A tryptophan on a target helix, flanked by leucines and by basic residues, was the most distinctive feature of this site. The target was L-2-amino-thiazoline-4-carboxylic acid hydrolase from a Thermoprotei archaeon, and the binder was an 85-residue, three-helix miniprotein. Structures and outcomes alike were computed by models; none was measured in an experiment.

Target sequence: MAVMGHLLVTLYGKEALDALSDWLYDKRKREWMERAKTIEDKSPEFFLRFFSNVAHDYEVIRKDKKVLEVKVYKCIHAEVFKRLNATEIGYKLICRGDDAATEGFNPKIKLIRPKILMKGDDCCHFIWKLEE

Starting binder sequence: KYTSKEYVLRAVRALLYLAERFGGNITEEQRKRVRKIIDQFEEVAEEFDYVDHPEDEEDAEEFLEFLEERFKIKFPFPDIDEFEI

Computed backbone of the complex, before any changes:
């Protein structure tokens, strides 16, 4: 997506990048709404599978029935996007996917992100919180 | 099955096809920027061993689907695989 985002901006401008970002958000949300139908336990801990030791240097801060809290200190995707000067593109095309997936999976779960590597922070800080 | 580089090249050719069909001439400056973007990707992908990222096929298919929807066309593959980058 980094290269595709750069090419899109180069040839068609930032409005086209935003259109792709919104299109991906909606598509990802719909996919996760469908995927959620086959999952009995729609709790925050389901999102732990987003993280792997191959792609991430991460720490689970909190994991219970209502909250999953994870800090990611290094992510291969973020490092590649930084080297390609594509951190804004990465936020719009990749990071927003996590928000869309959360909304699709269970709209009673809120994703709070105090820190984001793609925005220049020193980690990604994820807090999935089940409300009600 | 394509490599991540091959999926990127298909996306580049699709965009160049759109620019030629709907935007008139692609400037030499735009072509230089496109070639530079591809070269930078190749260098970075090798450095990070990022060549065959598991989601690259899906990302490329989604990107092409977006373009076909937005421009109301269907890409004439493999004819555009011959586009010079």
């Amino acid at each position: 997506m980094a290269v595709m985002g750069h090419l899109l901006v180069t040839l068609y401008g930032k409005e086209a990048l935003d259109a792709l970002s919104d299109w991906l958000y909606d598509k990802r949300k719909r996919e996760w709404m469908e995927r959620a139908k086959t999952i009995e336990d729609k709790s925050p801990e389901f999102f732990l599978r987003f993280f792997s030791n191959v792609a991430h240097d991460y720490e689970v801060i909190r994991k219970d029935k209502k909250v999953l809290e994870v800090k990611v200190y290094k992510c291969i995707h973020a490092e590649v996007f930084k080297r390609l000067n594509a951190t804004e593109i990465g936020y719009k095309l990749i990071c927003r996917g996590d928000d869309a997936a959360t909304e699709g999976f269970n709209p009673k779960i809120k994703l709070i992100r105090p820190k984001i590597l793609m925005k220049g922070d020193d980690c990604c800080h994820f807090i999935w919180k089940l409300e009600e | 099955k394509y490599t991540s580089k091959e999926y990127v090249l298909r996306a580049v050719r699709a965009l160049l096809y759109l620019a030629e069909r709907f935007g008139g001439n692609i400037t030499e400056e735009q072509r230089k920027r496109v070639r530079k973007i591809i070269d930078q990707f190749e260098e970075v992908a090798e450095e990070f061993d990022y060549v065959d990222h598991p989601e690259d096929e899906e990302d490329a298919e989604e990107f092409l689907e977006f373009l076909e929807e937005r421009f109301k066309i269907k890409f004439p593959f493999p004819d555009i695989d011959e586009f010079e980058i």

The tryptophan was target Trp23. Binder helix 3 covered it with Glu65, Phe66 and Glu69, while Glu62 formed salt bridges with target Lys27 and Arg28. Binder helix 1 ran along target Val3, Met4, Leu7 and Tyr12. Helix 2 lay over Leu7 and Leu11 and reached Arg83, and the loop after it, with Phe48 and Tyr50, met Ile76, His77 and Val80. Each variant below was compared with the baseline, the best design up to that point.

### Variant 1: A11F

The mutation was in binder helix 1, where Ala11 packed against target Met4. Computed binding went down sharply, and the baseline stayed as it was. Phe11 still met Met4, but contacts elsewhere were lost, including those of binder Phe48 with Glu79 and His53 with His77. A likely reason is size: a phenyl ring probably needed more room than this small position offered.

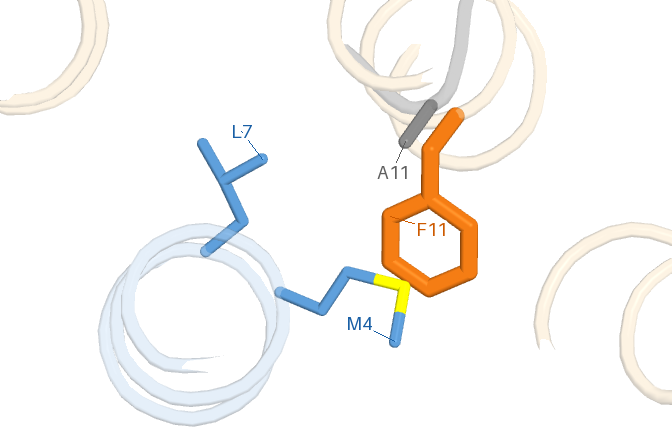
Close-up of A11F, with the old side chain in gray, the new one in orange, and target Met4 and Leu7 in blue. These views use one predicted model apiece and draw its polar contacts as dashes; the text counts only contacts that most of the models share.

### Variant 2: N25P + E62L

Asn25 sat in a binder loop without a steady target contact. Glu62, in helix 3, packed on target Leu24 and Lys27, formed salt bridges with Lys27 and Arg28, and lay near the like-charged Glu31. Computed binding hardly moved, so neither mutation was kept. Leu62 lost the salt bridges but packed on Trp23, Leu24 and Lys27, and binder Glu65 picked up a salt bridge with Lys27. Greasy contact may have made up for the lost charge pairing, though the paired mutations leave this open.

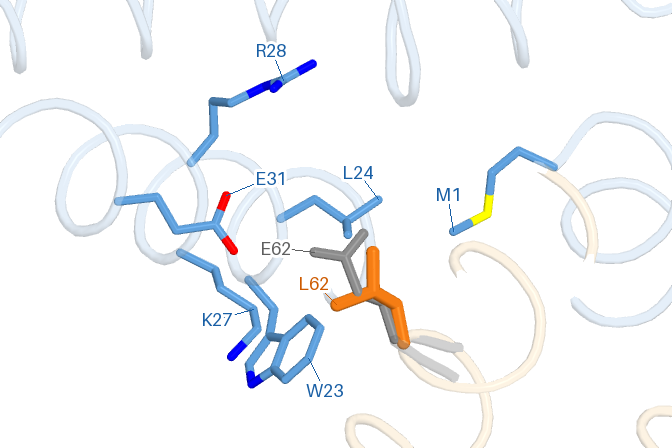
Close-up of E62L beside target Met1, Trp23, Leu24, Lys27, Arg28 and Glu31.

### Variant 3: F66L

In helix 3, binder Phe66 packed on target Ala19, Leu20 and Trp23. With leucine there, computed binding went down, and phenylalanine was retained. Leu66 reached only Trp23. The smaller, non-aromatic side chain probably filled the space between the target's leucine and tryptophan less well.

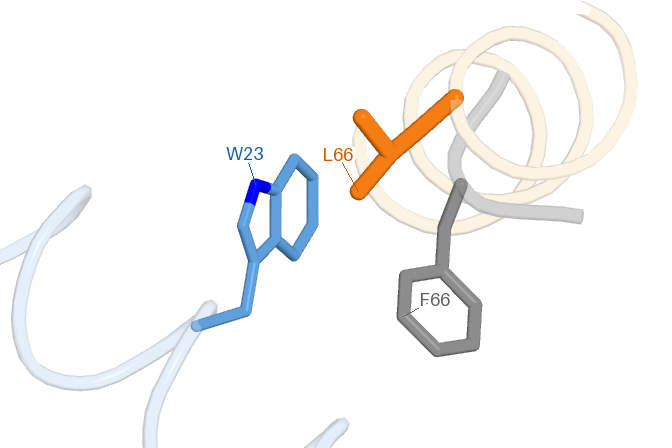
Close-up of F66L at target Trp23, with the old binder laid onto the new pose.

### Variant 4: L18K

Leu18, in helix 1, only grazed target Tyr12. Computed binding went down after the change to lysine, and the baseline did not change. Lys18 kept the same marginal contact, while binder His53 lost its packing on His77. The contacts do not explain the drop; swapping a nonpolar side chain for a charged one beside the tyrosine may have contributed.

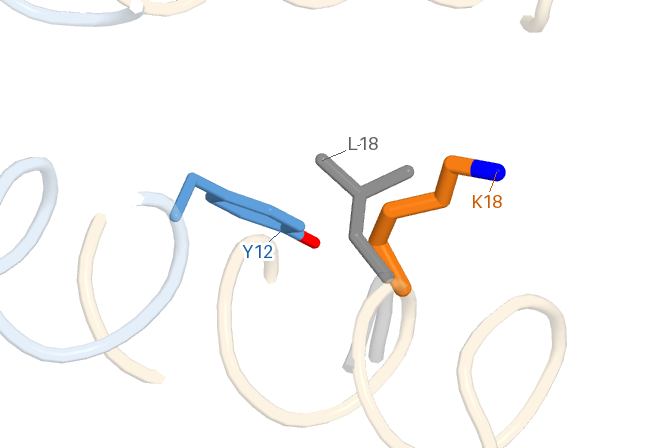
Close-up of L18K near target Tyr12.

### Variant 5: A11L + E47M

This variant returned to Ala11, which packed on target Met4, and also changed Glu47 in helix 2, which formed a salt bridge with target Arg83. Down went computed binding, by a large margin, and both original residues stayed. Leu11 still packed on Met4, and Met47 packed on Arg83 without the salt bridge. Binder Tyr50 lost its hydrogen bond to His77. Extra bulk at position 11 and the missing charge pair could each have hurt, and the variant cannot separate them.

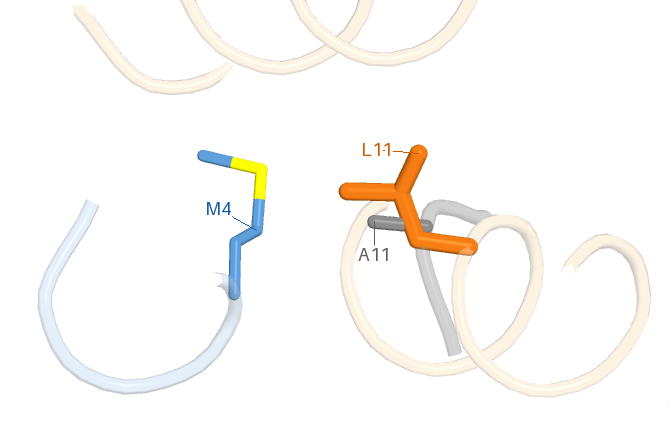
Close-up of A11L against target Met4.

### Variant 6: V12I + F71L

Val12, in helix 1, packed on target Leu7; Phe71, at the end of helix 3, packed on target Tyr12. Computed binding went down, and the baseline held. Ile12 added a contact with Val3, but Leu71 had no steady contact, and Ala11 lost its packing on Met4. The lost aromatic contact with Tyr12 is a plausible cause, though V12I cannot be excluded.

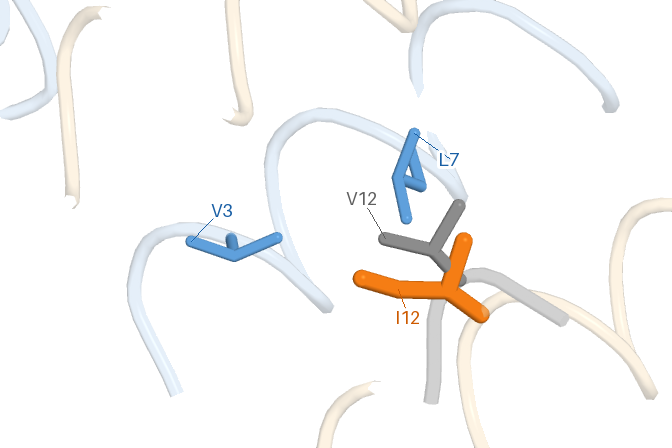
Close-up of V12I beside target Val3 and Leu7.

### Variant 7: E47V + F63P

Glu47 again held the salt bridge with target Arg83, and Phe63, in helix 3, packed on target Met4 and Leu20. The pair sent computed binding down, and neither mutation was adopted. Val47 touched nothing steadily. Pro63 packed on Met1 and Met4 but no longer on Leu20. Proline fits poorly within a helix, and valine cannot pair with arginine, so either change may have been to blame.

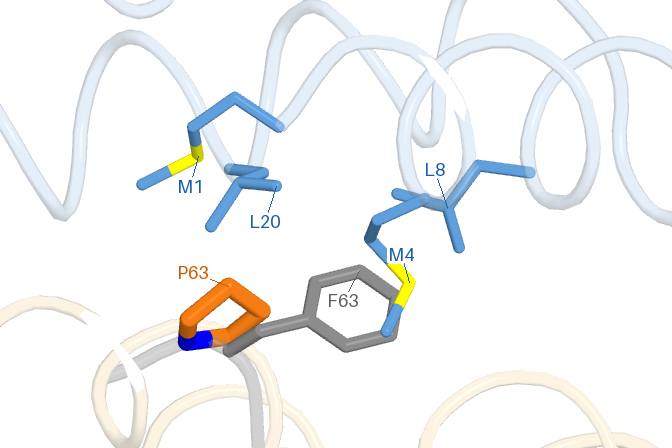
Close-up of F63P among target Met1, Met4, Leu8 and Leu20.

### Variant 8: L15Y + F71M

Leu15, in helix 1, packed on target Leu7 and Tyr12, and Phe71 packed on Tyr12 from helix 3. Computed binding went down sharply, leaving the baseline in place. The model did not settle on a binding arrangement firm enough for new contacts to be read. Tyrosine's larger, partly polar side chain may have suited the greasy surroundings of position 15 poorly, but F71M was changed too.

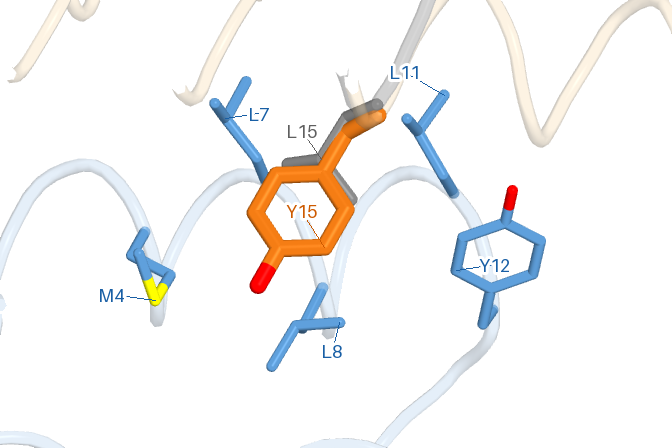
Close-up of L15Y near target Met4, Leu7, Leu8, Leu11 and Tyr12.

### Variant 9: Q30G

Gln30, in helix 2, packed on target Leu11. Its replacement by glycine made computed binding go down, so glutamine remained. Gly30 had no steady target contact, although binder Phe41 gained packing on Leu84. Glycine has no side chain to cover Leu11 and also tends to loosen a helix, which probably explains the loss.

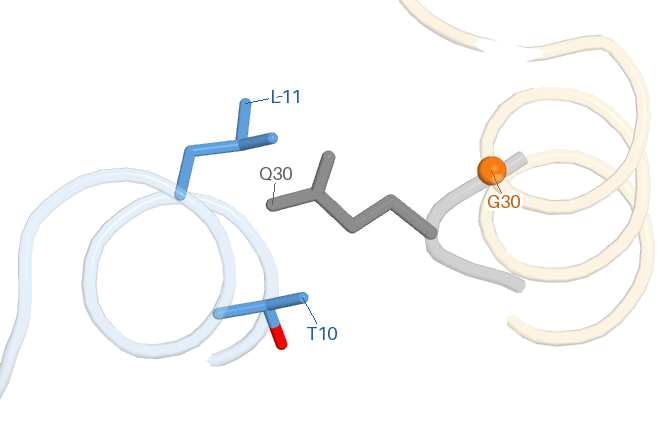
Close-up of Q30G facing target Thr10 and Leu11.

### Variant 10: A19Q

Ala19, near the end of helix 1, made a hydrogen bond to target Tyr12 through its backbone. Computed binding went up with glutamine, and A19Q was carried forward in the new baseline. Gln19 both hydrogen-bonded to Tyr12 and packed against it. Binder Ile26 gained packing on Leu11, and the Gln30 side chain a hydrogen bond to the backbone of Thr10. A longer, polar side chain probably suited the tyrosine, which offers both a ring and a hydroxyl group.

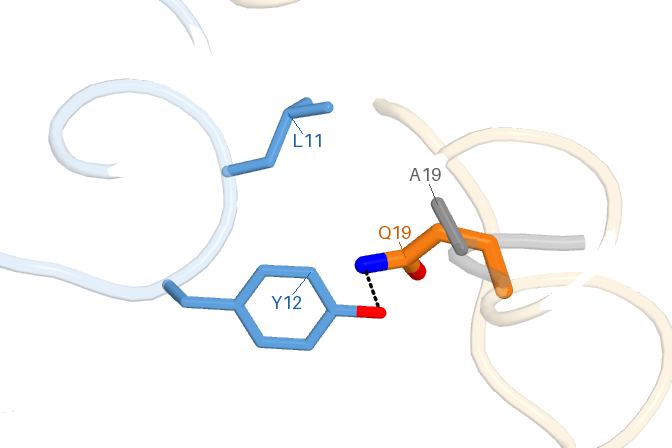
Close-up of A19Q at target Leu11 and Tyr12.

### Variant 11: V12A + F48W

In the new baseline, Val12 packed on target Leu7, and the loop residue Phe48 packed on target Ile76, Glu79, Val80 and Arg83. Computed binding went up again, and both mutations joined A19Q in the baseline. Ala12 kept its contact with Leu7. Trp48 kept Glu79, Val80 and Arg83 but not Ile76. Nearby, Leu15 gained Leu8 and Leu16 gained Leu11, while Gln19 now bonded to Tyr12 through its backbone. Tryptophan's broad aromatic surface may have suited the Val80 and Arg83 patch, but the gain cannot be divided between the two mutations.

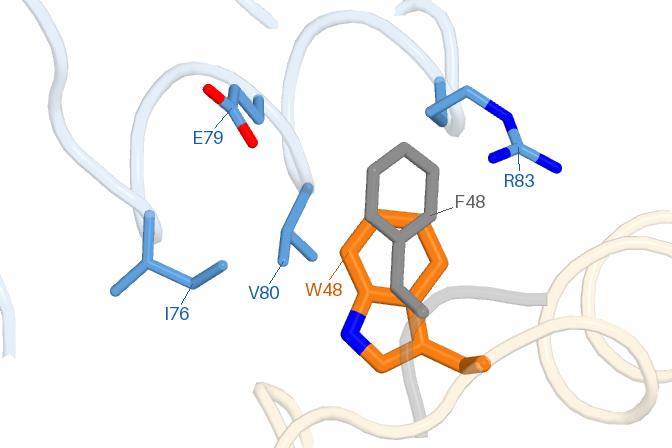
Close-up of F48W over target Ile76, Glu79, Val80 and Arg83.

### Variant 12: L15A + R70H

Leu15 now packed on target Leu7, Leu8, Leu11 and Tyr12 and made a backbone hydrogen bond to Tyr12. Arg70, in helix 3, sat at the margin of target Ala19. Computed binding went down sharply, and the baseline was unaltered. Ala15 kept only the backbone bond; His70 remained marginal. The loss of leucine's greasy bulk is the likelier cause, though R70H was not tested alone.

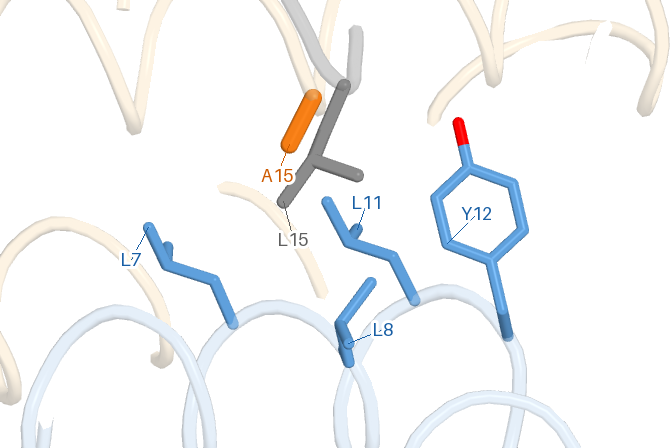
Close-up of L15A among target Leu7, Leu8, Leu11 and Tyr12.

### Variant 13: F41P

Phe41, in helix 2, packed on target Val3. A large drop in computed binding followed the change to proline, and phenylalanine was kept. No dependable pose emerged, so the new contacts could not be judged. Proline probably disturbed the helix as well as removing the aromatic ring.

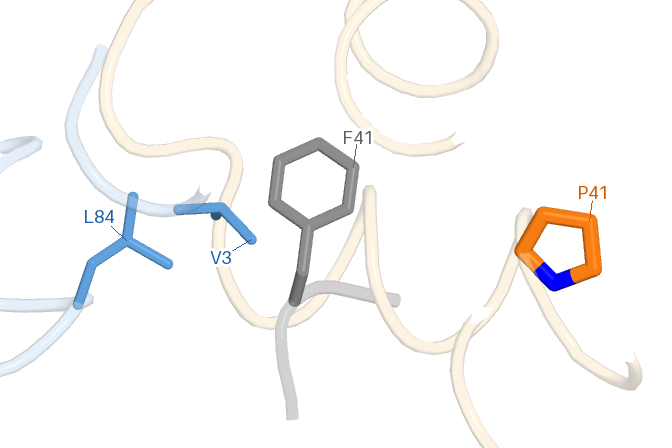
Close-up of F41P near target Val3 and Leu84, with the variant laid onto the earlier design's pose.

### Variant 14: L18E + R70H

Leu18 still only grazed target Tyr12, and Arg70 still sat at the margin of Ala19. Computed binding went down sharply, and both mutations were dropped. Glu18 and His70 kept those slight contacts, while Trp48 lost its packing on Arg83. A negative charge beside Tyr12 may have been unwelcome, but this pair alone could not show which mutation mattered.

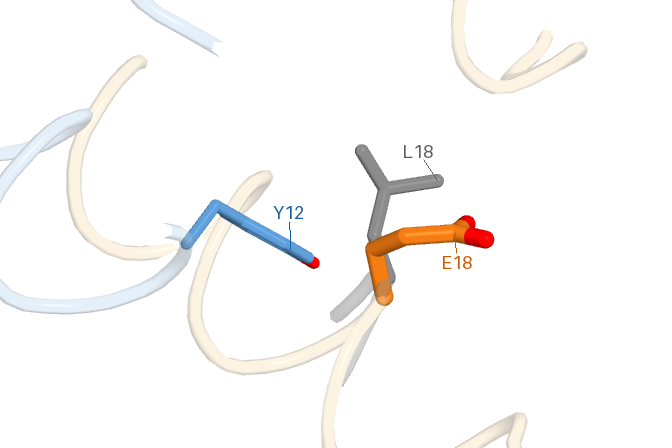
Close-up of L18E, from the variant that also carried R70H, near target Tyr12.

### Variant 15: G23F

Gly23, at the end of helix 1, had no steady target contact. Computed binding was essentially level after the mutation, so glycine stayed. Phe23 packed on target Tyr12, yet this extra aromatic contact brought no clear gain; perhaps the tyrosine was already well covered.

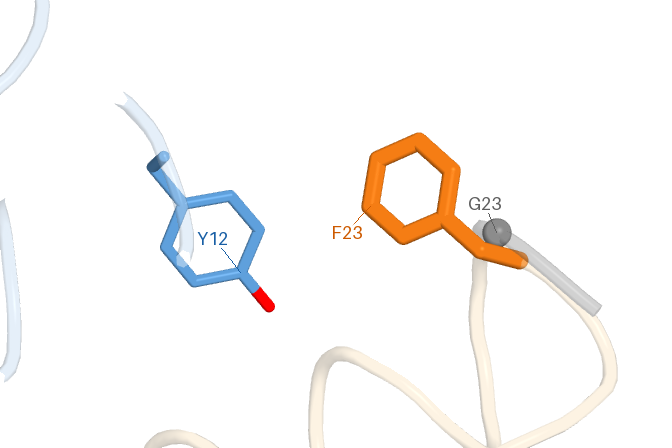
Close-up of G23F against target Tyr12.

### Variant 16: E55K + E62R

The side chain of the loop residue Glu55 hydrogen-bonded to the backbone of target Met1, Ala2 and Val3, and the residue packed on Met1 and Val3. Glu62 packed on Leu24, with salt bridges to Lys27 and Arg28 and Glu31 nearby. Reversing both charges sent computed binding down by a large margin, and the baseline kept both glutamates. Lys55 had no steady contact. Arg62 packed on Lys27 and formed a salt bridge with Glu31. Losing the hold on the start of the target chain, placing positive charge near Lys27 and Arg28, or both, probably did the harm.

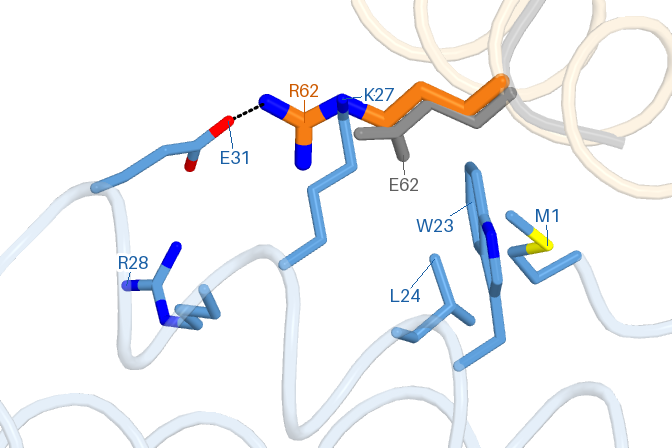
Close-up of E62R beside target Met1, Trp23, Leu24, Lys27, Arg28 and Glu31.

### Variant 17: L18E

Here the glutamate mutation stood alone, at the Leu18 that grazed target Tyr12. Computed binding again went down sharply, and leucine remained. Glu18 had the same slight contact, but Ala11 lost Met4 and Trp48 lost Arg83. L18E was therefore enough to cause a large drop without R70H. Its own contacts do not show why, though a charge replacing a nonpolar side chain is a reasonable suspect.

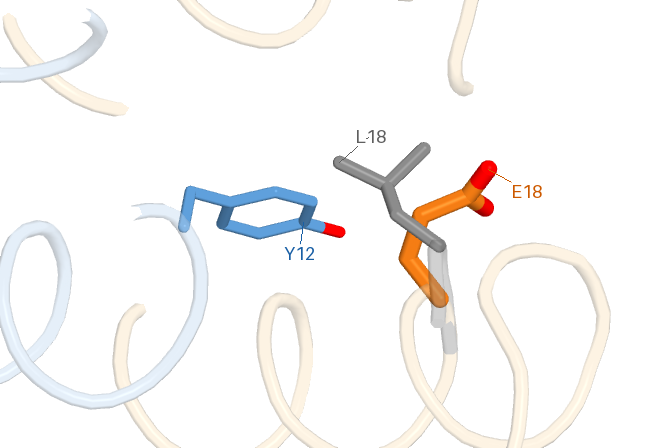
Close-up of L18E, as a single mutation, near target Tyr12.

### Variant 18: E62D + E65I

Glu62 packed on target Leu24 and bridged Lys27 and Arg28; Glu65, also in helix 3, packed on Trp23. Computed binding went down, and the baseline was retained. Asp62 packed on Trp23, Leu24 and Lys27 but kept only the Lys27 salt bridge. Ile65 still packed on Trp23. Aspartate's shorter reach may explain the missing Arg28 bridge, but the pair does not show which mutation lowered the prediction.

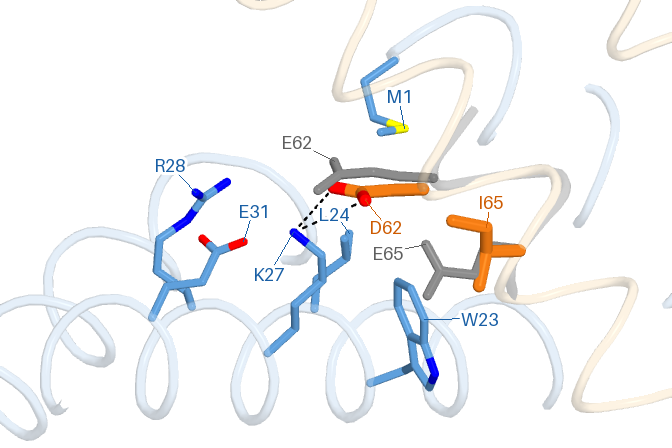
Close-up of E62D and E65I around target Met1, Trp23, Leu24, Lys27, Arg28 and Glu31.

### Variant 19: V8K + E62I

Val8, in helix 1, packed on target Val3, and Glu62 held its salt bridges with Lys27 and Arg28. Computed binding went down, so neither mutation was taken up. Lys8 still packed on Val3, while Ile62 turned to Met1 and Trp23 and lost the salt bridges. A charged side chain on a greasy contact and the missing charge pairs are both plausible causes.

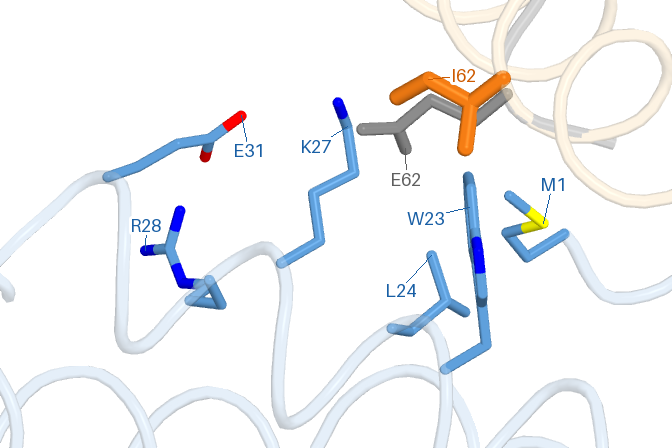
Close-up of E62I near target Met1, Trp23, Leu24, Lys27, Arg28 and Glu31.

### The final design

The best design was the baseline carrying A19Q, V12A and F48W. Its computed binding was far above that of the starting binder, and its modelled interface was confident.

Final binder sequence: KYTSKEYVLRAARALLYLQERFGGNITEEQRKRVRKIIDQFEEVAEEWDYVDHPEDEEDAEEFLEFLEERFKIKFPFPDIDEFEI

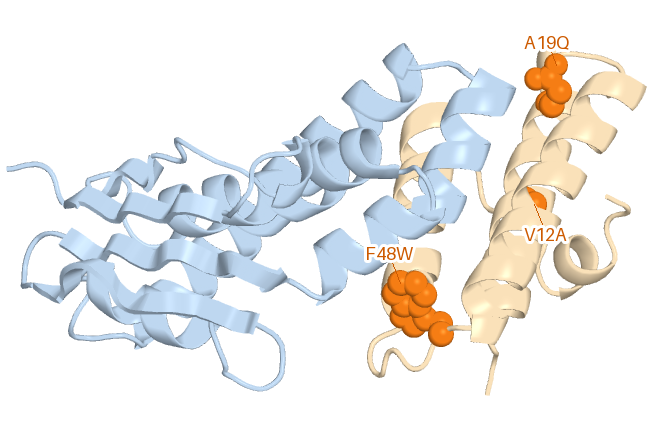
The whole final complex, with the target in pale blue, the binder in pale orange, and the side chains that differ from the start as orange spheres.

### What this target wants from a binder

The predictions favored a greasy, closely fitted helix 1 against target Met4, Leu7, Leu8, Leu11 and Tyr12. Position 11 was best left as alanine: phenylalanine alone was strongly disfavored, and leucine fared badly alongside E47M. Alanine at position 12 belonged to a favorable pair. Leucine was preferred at 15, although both replacements there came with another mutation. Position 18 favored leucine over either charge, despite its slight contact. Glutamine at 19 helped by itself, though in the final model it bonded to Tyr12 through its backbone, so the role of its side chain remained uncertain.

On helix 2, glutamine at 30 and phenylalanine at 41 were favored over glycine and proline. Tryptophan at 48 was promising for the Val80 and Arg83 patch, with its credit shared with V12A. On helix 3, phenylalanine at 66 suited Leu20 and Trp23 better than leucine did. An aromatic residue at 71 looked useful beside Tyr12, but was never tested separately.

Glutamate at 55 and 62 matched the target's exposed backbone and its basic residues, respectively. The case at 62 was not absolute, since leucine there, together with N25P, left computed binding about level. The predictions advised against bulk at position 11, charge at 18, proline within the helices, and reversing the charges at 55 and 62 together.